A tyrosine on an exposed loop, with a proline beside it, gives this site a distinctive surface for a binder to pack against. The target is an Ig-like domain-containing protein from Betaproteobacteria, and the binder is an antibody Fv. All structures and outcomes here are computed predictions, not assay results.

Target: MTAAHGTPTLRCQLTYAGSTQTLDATPVRNPYPVASVDVGGRFRFKVVAVGEGTQLEYIKLYAYLDTRRQPVLVQQATYLPPFVNTSSLTGKQFVYAGEVERELQYECGLQGVAP

Starting design: VH: QVQLQQSDAELVKPGASVKISCKASGYTFTNYSMHWAKQKPEQGLEWIGYINPFWDVIKYNEKFKGKATLTADKSSSTAYMQLNSLTSEDSAVYFCKREDLIHWGQGTTLTVSS VL: DIQMTQSPASLSVSVGETVTITCRASENIEDELAWYQQKQGKSPQLLVYAASYLMDGVPSRFSGSGSGTQYSLKINSLQSEDFGSYYCQHADFPPWTFGGGTRLEIK

Predicted complex (target, then binder):
């Protein structure tokens, strides 16, 4: 029985101040309308997976320090083919930013990728 | 499909308070912040603030601090905005909006009249 | 907060005409600008994001352009369904700020 390949899904665990939220992202054909999400009112995080069907062209992750004016990009990570299913694409990442040093942790895994 | 269903229009007297609801369906409520906006006739849209139901974060436009109070009930997937000490300047259509560029509630018309 | 100044406030035009609506930001917003169309009694609908990208299903007679602090929405060969109000928004991140709106009316 051929296993059905699902839609590629990047699942990220976002930890701030001792709490963890899961963020799932699936491929989009156009990266520009993808919104960031609030993390603890102190960071914003954006996952952009560009692809079509079961194929991914790239994954880009953006971490921002949220400010009173405009969020400030503090980390960007890019992942390129070949992609494989993995419980951890990124490893555990620690992002520190702000006048009072704040910590965002994230770790993202990838599933639903066809060989 | 994502739906944001707001409570019905309200007619209230000056000095009163009102609580407008926004019931979300078609997605995991705690995955997105909920924003609120005010629209007066012939005057554009103003952002009021947002609530993040997962992080329990609330942020307000400074102009609306003290006027608006945002809450959420995770068990019913419903966001609320309470407006206090109403005056005729609060008469407007109020929208809830999910934290994306796309999904808006249908709007709730508030009329403050003596 | 970033201020969005939109002009004109209203236009009275005929079907088939070309219209340009402008939005000026008080600071460089790096193309983080959306355009919405709003019909009377309805919620806003997204037309353009990231200054120049059309939402799926939006007619090609609409186009967005600009950079830095100056942005425009152009509607070529207006159709009867294009009348309504248009708003720009500094998008992506709170705090959201909107332009004052442009009311497009049939002449």
């Amino acid at each position: 029985m051929t296993a059905a390949h699902g839609t590629p899904t990047l699942r990220c665990q976002l930890t701030y101040a001792g709490s963890t939220q899961t963020l799932d992202a699936t491929p989009v054909r156009n990266p520009y309308p993808v919104a960031s999400v609030d993390v603890g009112g102190r960071f914003r995080f954006k996952v952009v997976a560009v692809g079509e069907g079961t194929q991914l062209e790239y994954i880009k992750l953006y971490a921002y320090l949220d400010t009173r004016r405009q969020p400030v990009l503090v980390q960007q990570a890019t992942y390129l083919p070949p992609f494989v299913n993995t419980s951890s694409l990124t490893g555990k990442q620690f992002v520190y930013a702000g006048e009072v040093e704040r910590e965002l942790q994230y770790e993202c895994g990838l599933q639903g990728v066809a060989p | 499909q994502v739906q944001l269903q707001q409570s019905d229009a309200e007619l209230v007297k000056p000095g009163a308070s009102v609580k407008i609801s926004c019931k979300a369906s078609g997605y995991t409520f705690t995955n997105y912040s909920m924003h609120w906006a005010k629209q007066k006739p012939e005057q554009g849209l103003e952002w009021i603030g947002y609530i993040n139901p997962f992080w329990d974060v609330i942020k307000y436009n400074e102009k609306f601090k003290g006027k608006a109070t945002l809450t959420a009930d995770k068990s019913s997937s419903t966001a609320y905005m309470q407006l206090n000490s109403l005056t005729s300047e609060d008469s407007a259509v109020y929208f809830c909006k999910r934290e994306d560029l796309i999904h808006w509630g249908q709007g709730t018309t508030l009329t403050v009249s003596s | 907060d970033i201020q969005m100044t939109q002009s004109p406030a209203s236009l009275s035009v005929s079907v088939g005409e070309t219209v340009t609506i402008t939005c000026r930001a008080s600071e460089n917003i790096e193309d983080e600008l959306a355009w919405y169309q709003q019909k009377q009694g309805k919620s806003p609908q997204l037309l353009v994001y990231a200054a120049s990208y059309l939402m799926d299903g939006v007619p090609s007679r609409f186009s967005g352009s600009g950079s830095g602090t100056q942005y425009s929405l152009k509607i070529n060969s207006l159709q009867s369904e294009d009348f309504g109000s248009y708003y720009c928004q500094h998008a992506d991140f709170p705090p959201w700020t909107f332009g004052g709106g442009t009311r497009l009316e049939i002449k």

Numbering runs sequentially along each chain. Each variant is built on and compared with the template, the best design so far.

## Variant 1: CDR-L1 and CDR-L3

The mutations are light-chain E30→G and P94→S. E30 has no stable target contact, and P94 only grazes target R44 and R69. Affinity is estimated to be far lower than the template's, and no reliable complex emerges. The contacts do not explain this, though both mutations could loosen their loops.

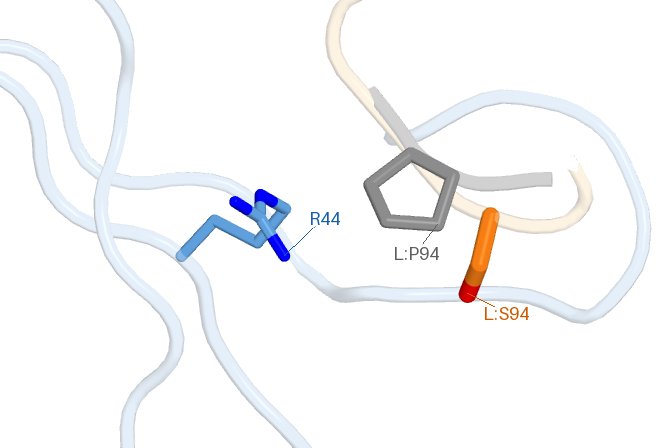
Light-chain P94→S near target R44, with the old side chain gray, the new one orange and target residues blue. Throughout, dashed lines are the polar contacts of just the one model drawn; the discussion ignores those that don't recur across predictions.

## Variant 2: CDR-H2 and CDR-L2

Heavy-chain Y50→R and V57→T accompany light-chain Y53→D. Y50 lightly touches target D38, R44 and D66, V57 rests on target G40 and G41, and Y53 packs against target Y32. The variant shows poorer predicted binding.

R50 forms a salt bridge with D38 and T57 a hydrogen bond to it, but R50 also lies near the like-charged R44. D53 hardly reaches Y32, and heavy-chain K59 loses its hydrogen bond to the G41 backbone. Repulsion and lost packing may outweigh the new bonds.

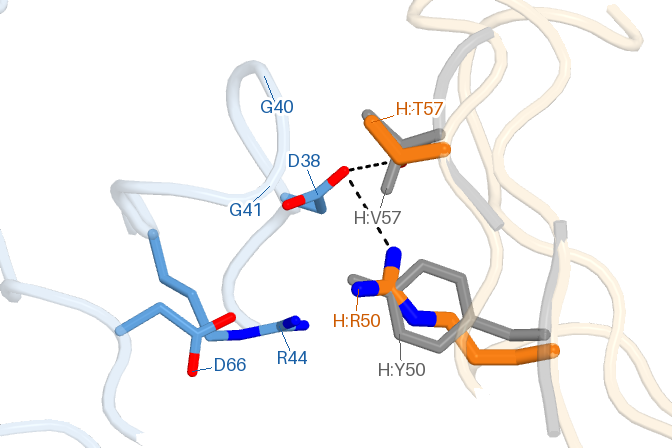
Heavy-chain V57→T and Y50→R with target D38, G40, G41, R44 and D66.

## Variant 3: three conservative exchanges

Heavy-chain N31→D and V57→T join light-chain Y49→F. N31 brushes target Q21 and T22, and V57 lies on G40 and G41. Y49 hydrogen-bonds to target N30 and packs against N30, Y32 and P33. The mutations are predicted to make the antibody bind far worse. The complex is too uncertain to read, so no single cause can be assigned.

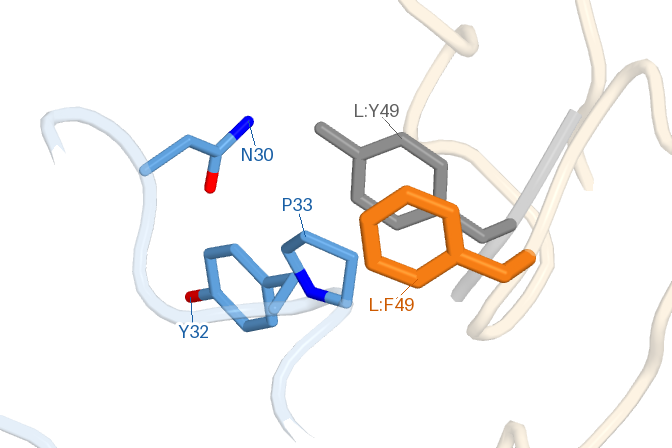
Light-chain Y49→F, laid onto the template's pose, with target N30, Y32 and P33.

## Variant 4: the start of CDR-L2

Light-chain Y49→P changes the framework residue against target N30, Y32 and P33, while A50→L changes its neighbor on Y32. Affinity is estimated to be higher than the template's, and this variant becomes the template.

P49 gives up the N30 hydrogen bond but packs against Y32 and P33. L50 stays on Y32, and light-chain M55 now meets P33. Nonpolar side chains plausibly suit these two rings, although the mutations' contributions cannot be separated.

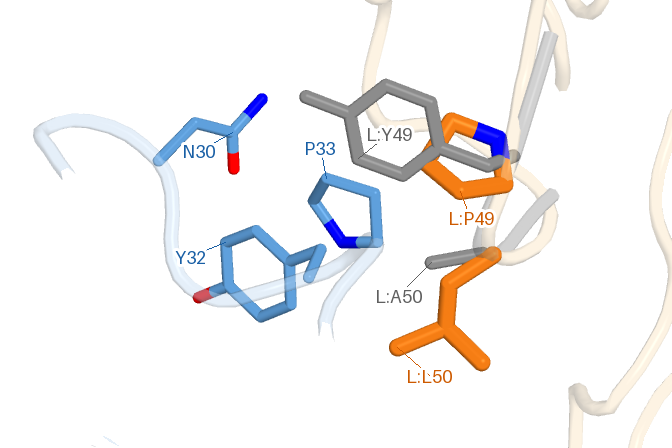
Light-chain Y49→P and A50→L with target N30, Y32 and P33.

## Variant 5: the CDR-H2 aromatics

The mutations are heavy-chain F54→N and W55→Y. F54 covers target T20 and Q21. W55 lies against target Y16, S19, Q21, V39 and G40, and hydrogen-bonds to Q21. Predicted binding is far poorer, with no dependable placement of the antibody. The smaller, more polar pair probably cannot cover this broad patch.

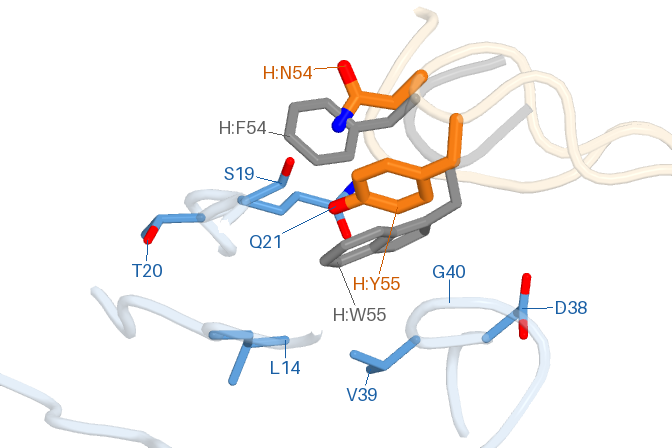
Heavy-chain W55→Y and F54→N, laid onto the template's pose, with target S19, T20, Q21, V39 and G40.

## Variant 6: light-chain 49, 50 and 94

Light-chain P49→Y and L50→A restore the original residues against target Y32 and P33, and P94→S alters a position that now has no stable contact. The antibody is predicted to bind far worse.

Y49 regains its N30 hydrogen bond, A50 packs against Y32, and S94 grazes target R69. The result fits a preference for P49 and L50, though S94 may also cost something. A complex still forms in the model, hinting that E30→G contributed to its loss in variant 1.

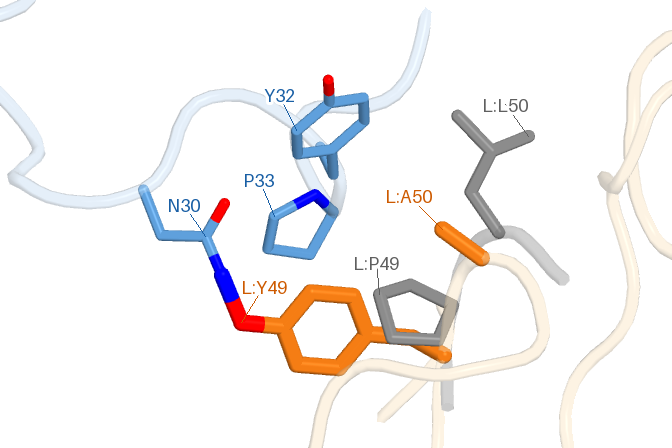
Light-chain P49→Y and L50→A with target N30, Y32 and P33.

## Variant 7: smaller side chains

Heavy-chain I102→S comes with light-chain I29→T and P49→A. I102 skims target P33, I29 skims target Q70, and P49 packs against Y32 and P33. Estimated affinity falls far below the template's.

S102 and T29 make no lasting contact, and A49 keeps P33 but loses Y32. Light-chain Y53 gains packing on target N30, evidently too little to compensate. Thinner cover over the loop is one possible cause, and the isoleucines may also support the antibody's own structure.

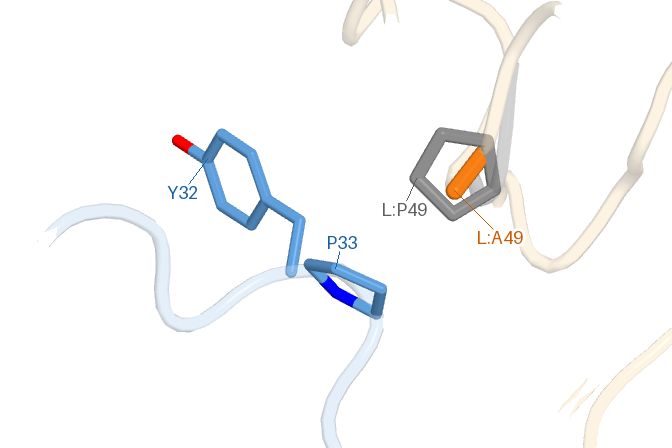
Light-chain P49→A with target Y32 and P33.

## Variant 8: light-chain 53, 54 and 90

The light-chain mutations are Y53→W, L54→T and H90→N. Y53 packs against target Y32, the L54 backbone hydrogen-bonds to target N30, and H90 just reaches Q70. The variant shows far poorer predicted binding and no trustworthy arrangement. A bulkier ring or a shifted backbone might disturb CDR-L2, but neither is tested alone.

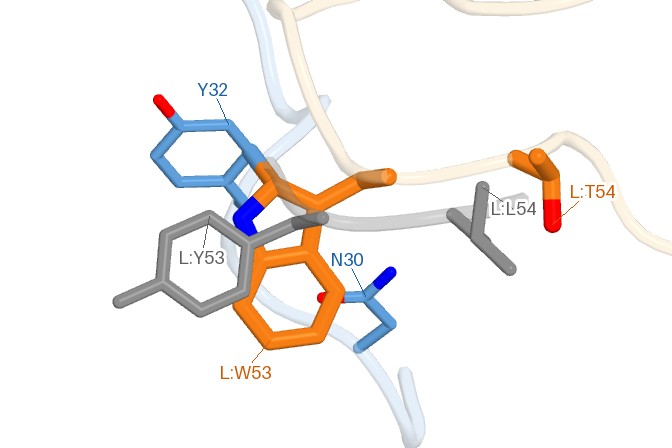
Light-chain Y53→W and L54→T with target N30 and Y32.

## Variant 9: a ring on each chain

Heavy-chain F54→Y adds a hydroxyl to the ring on target T20 and Q21, and light-chain Y53→I replaces the ring on target Y32. The pair is predicted to make the antibody bind far worse, leaving its position unresolved. Either the added hydroxyl or the lost aromatic face could be responsible.

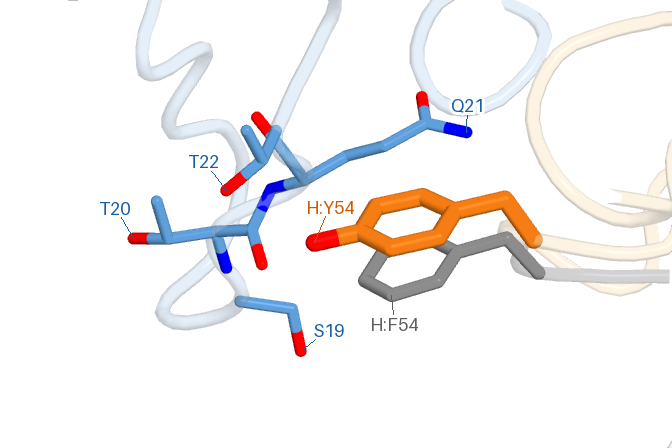
Heavy-chain F54→Y, laid onto the template's pose, with target S19, T20, Q21 and T22.

## Variant 10: CDR-H3 and CDR-L2

Heavy-chain D100→N, at a residue grazing target A35, accompanies light-chain L50→I and Y53→K, both on target Y32. Affinity is estimated to be far lower, and no convincing complex results. Branched isoleucine and charged lysine may fit the tyrosine less well than the pair they replace.

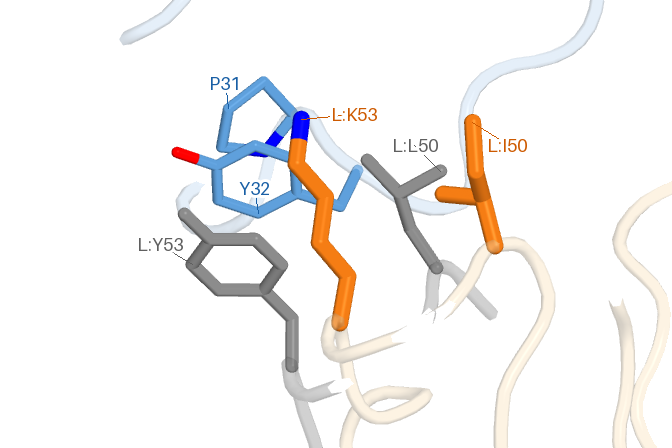
Light-chain L50→I and Y53→K, laid onto the template's pose, with target P31 and Y32.

## Variant 11: three aromatic positions

Heavy-chain Y50→F and F54→Y join light-chain Y53→R. Y50 lightly touches target D38, F54 covers T20 and Q21, and Y53 lies on Y32. Predicted binding is far poorer, with no credible docking. Several parts of the interface change together, so the cause stays open.

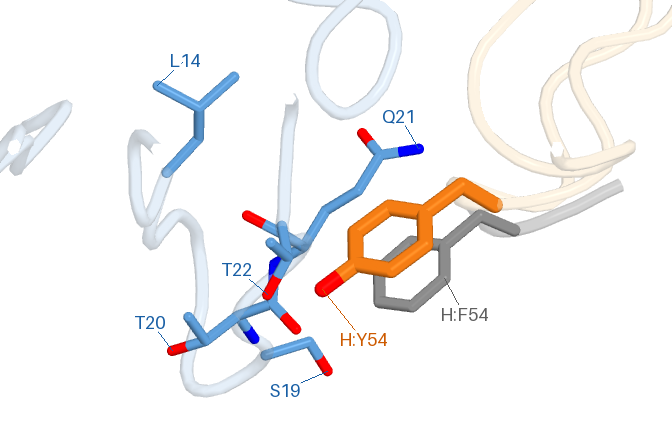
Heavy-chain F54→Y, laid onto the template's pose, with target L14, S19, T20, Q21 and T22.

## Variant 12: heavy-chain 50 and 54

Heavy-chain Y50→F and F54→Y now appear alone, removing a hydroxyl near target D38 and adding one near T20 and Q21. The antibody is predicted to bind far worse, again without a settled position. This pair therefore suffices without Y53→R. Suspicion falls on F54→Y, shared with variants 9 and 11, but it is never isolated.

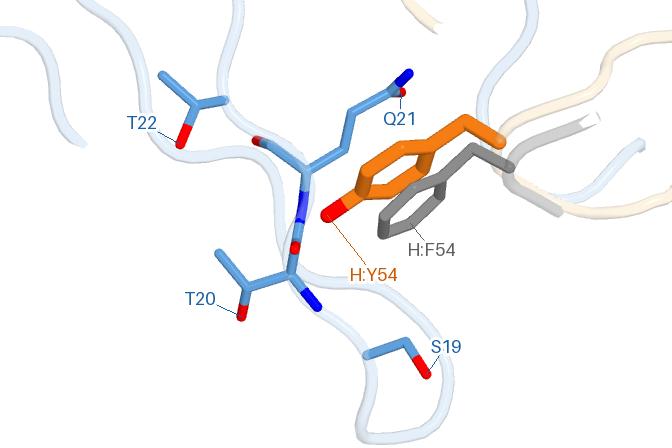
Heavy-chain F54→Y, laid onto the template's pose, with target S19, T20, Q21 and T22.

## Variant 13: CDR-H3, CDR-L1 and CDR-L2

Heavy-chain D100→N comes with light-chain N28→G and L50→F. D100 grazes target A35, N28 grazes Q70, and L50 packs against Y32. Estimated affinity is far lower than the template's, and the complex is poorly defined. Phenylalanine may crowd Y32, or glycine may loosen CDR-L1.

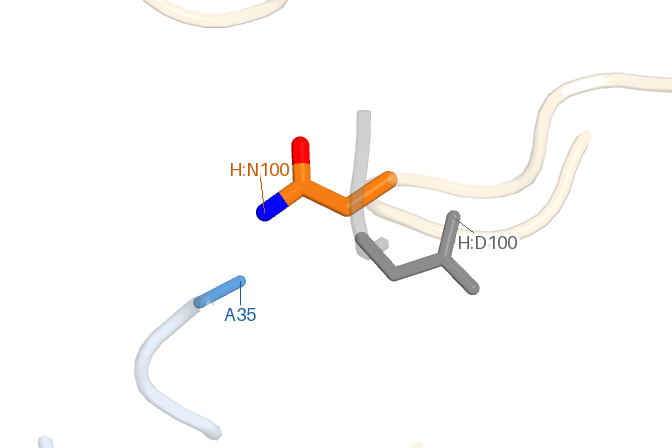
Heavy-chain D100→N with target A35.

## Variant 14: three peripheral contacts

Heavy-chain S33→E and D100→N accompany light-chain N28→S. The old residues make only glancing contact with target D38, A35 and Q70, respectively. The variant shows better predicted binding and becomes the template.

E33 packs against D38, hydrogen-bonds to its backbone and forms a salt bridge with target R44, while heavy-chain E99 loses its own bridge to R44. Heavy-chain Y50 gains a hydrogen bond to D38, and N52 gains one to its backbone. N100 only brushes P33 and A35, and S28 makes no stable contact. The network around E33 is the likeliest explanation, though the mutation is not tested alone. D100→N is tolerated here, which points toward its companions in variants 10 and 13.

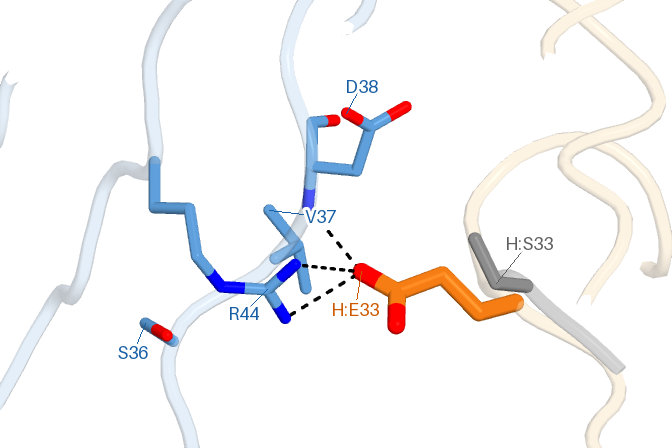
Heavy-chain S33→E with target S36, V37, D38 and R44.

## Variant 15: CDR-H2 and CDR-L1

Heavy-chain F54→N replaces the ring on target T20 and Q21, and light-chain E27→D shortens the acid paired with target R69. The mutations are predicted to make the antibody bind far worse.

N54 keeps only Q21, and D27 loses the salt bridge, presumably for lack of reach. Hydrogen bonds from the heavy-chain T30 backbone to Q21 and from K59 to the G41 backbone also disappear. A new bridge from light-chain D56 to target R29 does not appear to offset these losses.

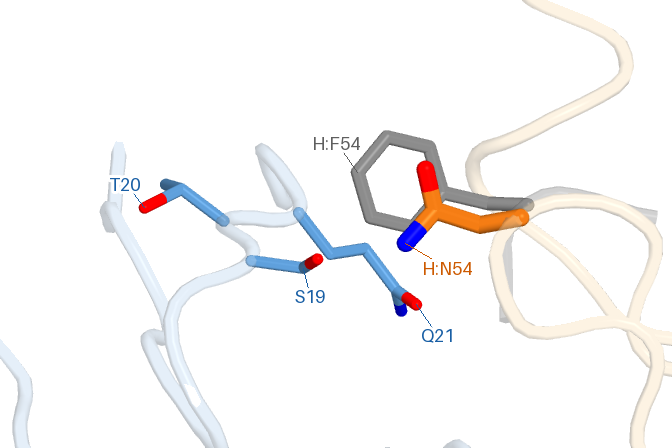
Heavy-chain F54→N with target S19, T20 and Q21.

## Variant 16: three packing positions

Heavy-chain Y32→W joins light-chain L50→F and F93→I. Heavy-chain Y32 rests on target V37, L50 on target Y32, and F93 on target R44, Y64 and P71. Affinity is estimated to be far lower, with no reliable complex. Larger rings may crowd the first two sites, while isoleucine lacks the flat face that F93 offers.

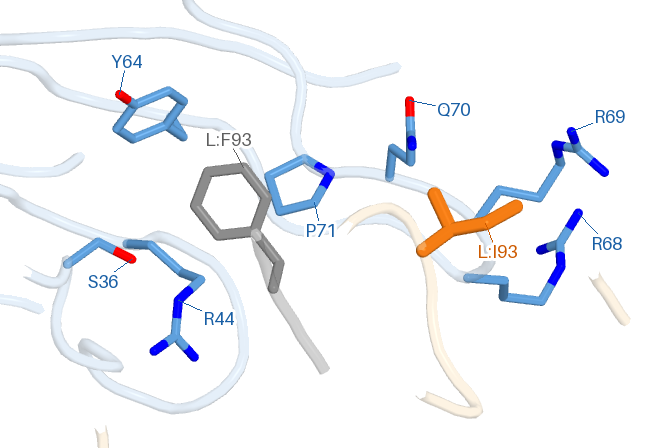
Light-chain F93→I, laid onto the template's pose, with target R44, Y64 and P71.

## What the target wants

The best design is variant 14, carrying heavy-chain S33→E and D100→N with light-chain N28→S, Y49→P and A50→L. It is predicted to bind far better than the starting design, with moderate confidence in the modelled interface.

Final design: VH: QVQLQQSDAELVKPGASVKISCKASGYTFTNYEMHWAKQKPEQGLEWIGYINPFWDVIKYNEKFKGKATLTADKSSSTAYMQLNSLTSEDSAVYFCKRENLIHWGQGTTLTVSS VL: DIQMTQSPASLSVSVGETVTITCRASESIEDELAWYQQKQGKSPQLLVPLASYLMDGVPSRFSGSGSGTQYSLKINSLQSEDFGSYYCQHADFPPWTFGGGTRLEIK

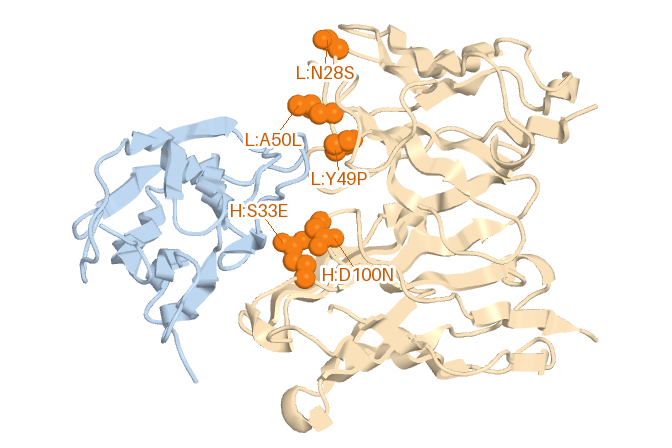
The final complex, with the target pale blue, the binder pale orange and side chains that differ from the start as orange spheres.

The predictions favor nonpolar and aromatic cover for target Y32 and P33, supplied by light-chain P49, L50, Y53 and M55. They favor heavy-chain F54 and W55 across the patch around target Q21, V57 on G40 and G41, and light-chain F93 against R44, Y64 and P71.

Around target D38 and R44, they favor an acid at heavy-chain 33 with hydrogen-bonding Y50 and N52. Long charged side chains complete the interface, pairing heavy-chain K59 with target D66 and light-chain E27 with target R69.

The changes to avoid are a positive charge beside R44, a shorter acid opposite R69, and replacement of heavy-chain F54 or light-chain Y53. Because every variant combines mutations, these are tendencies in the predictions rather than rules for single residues.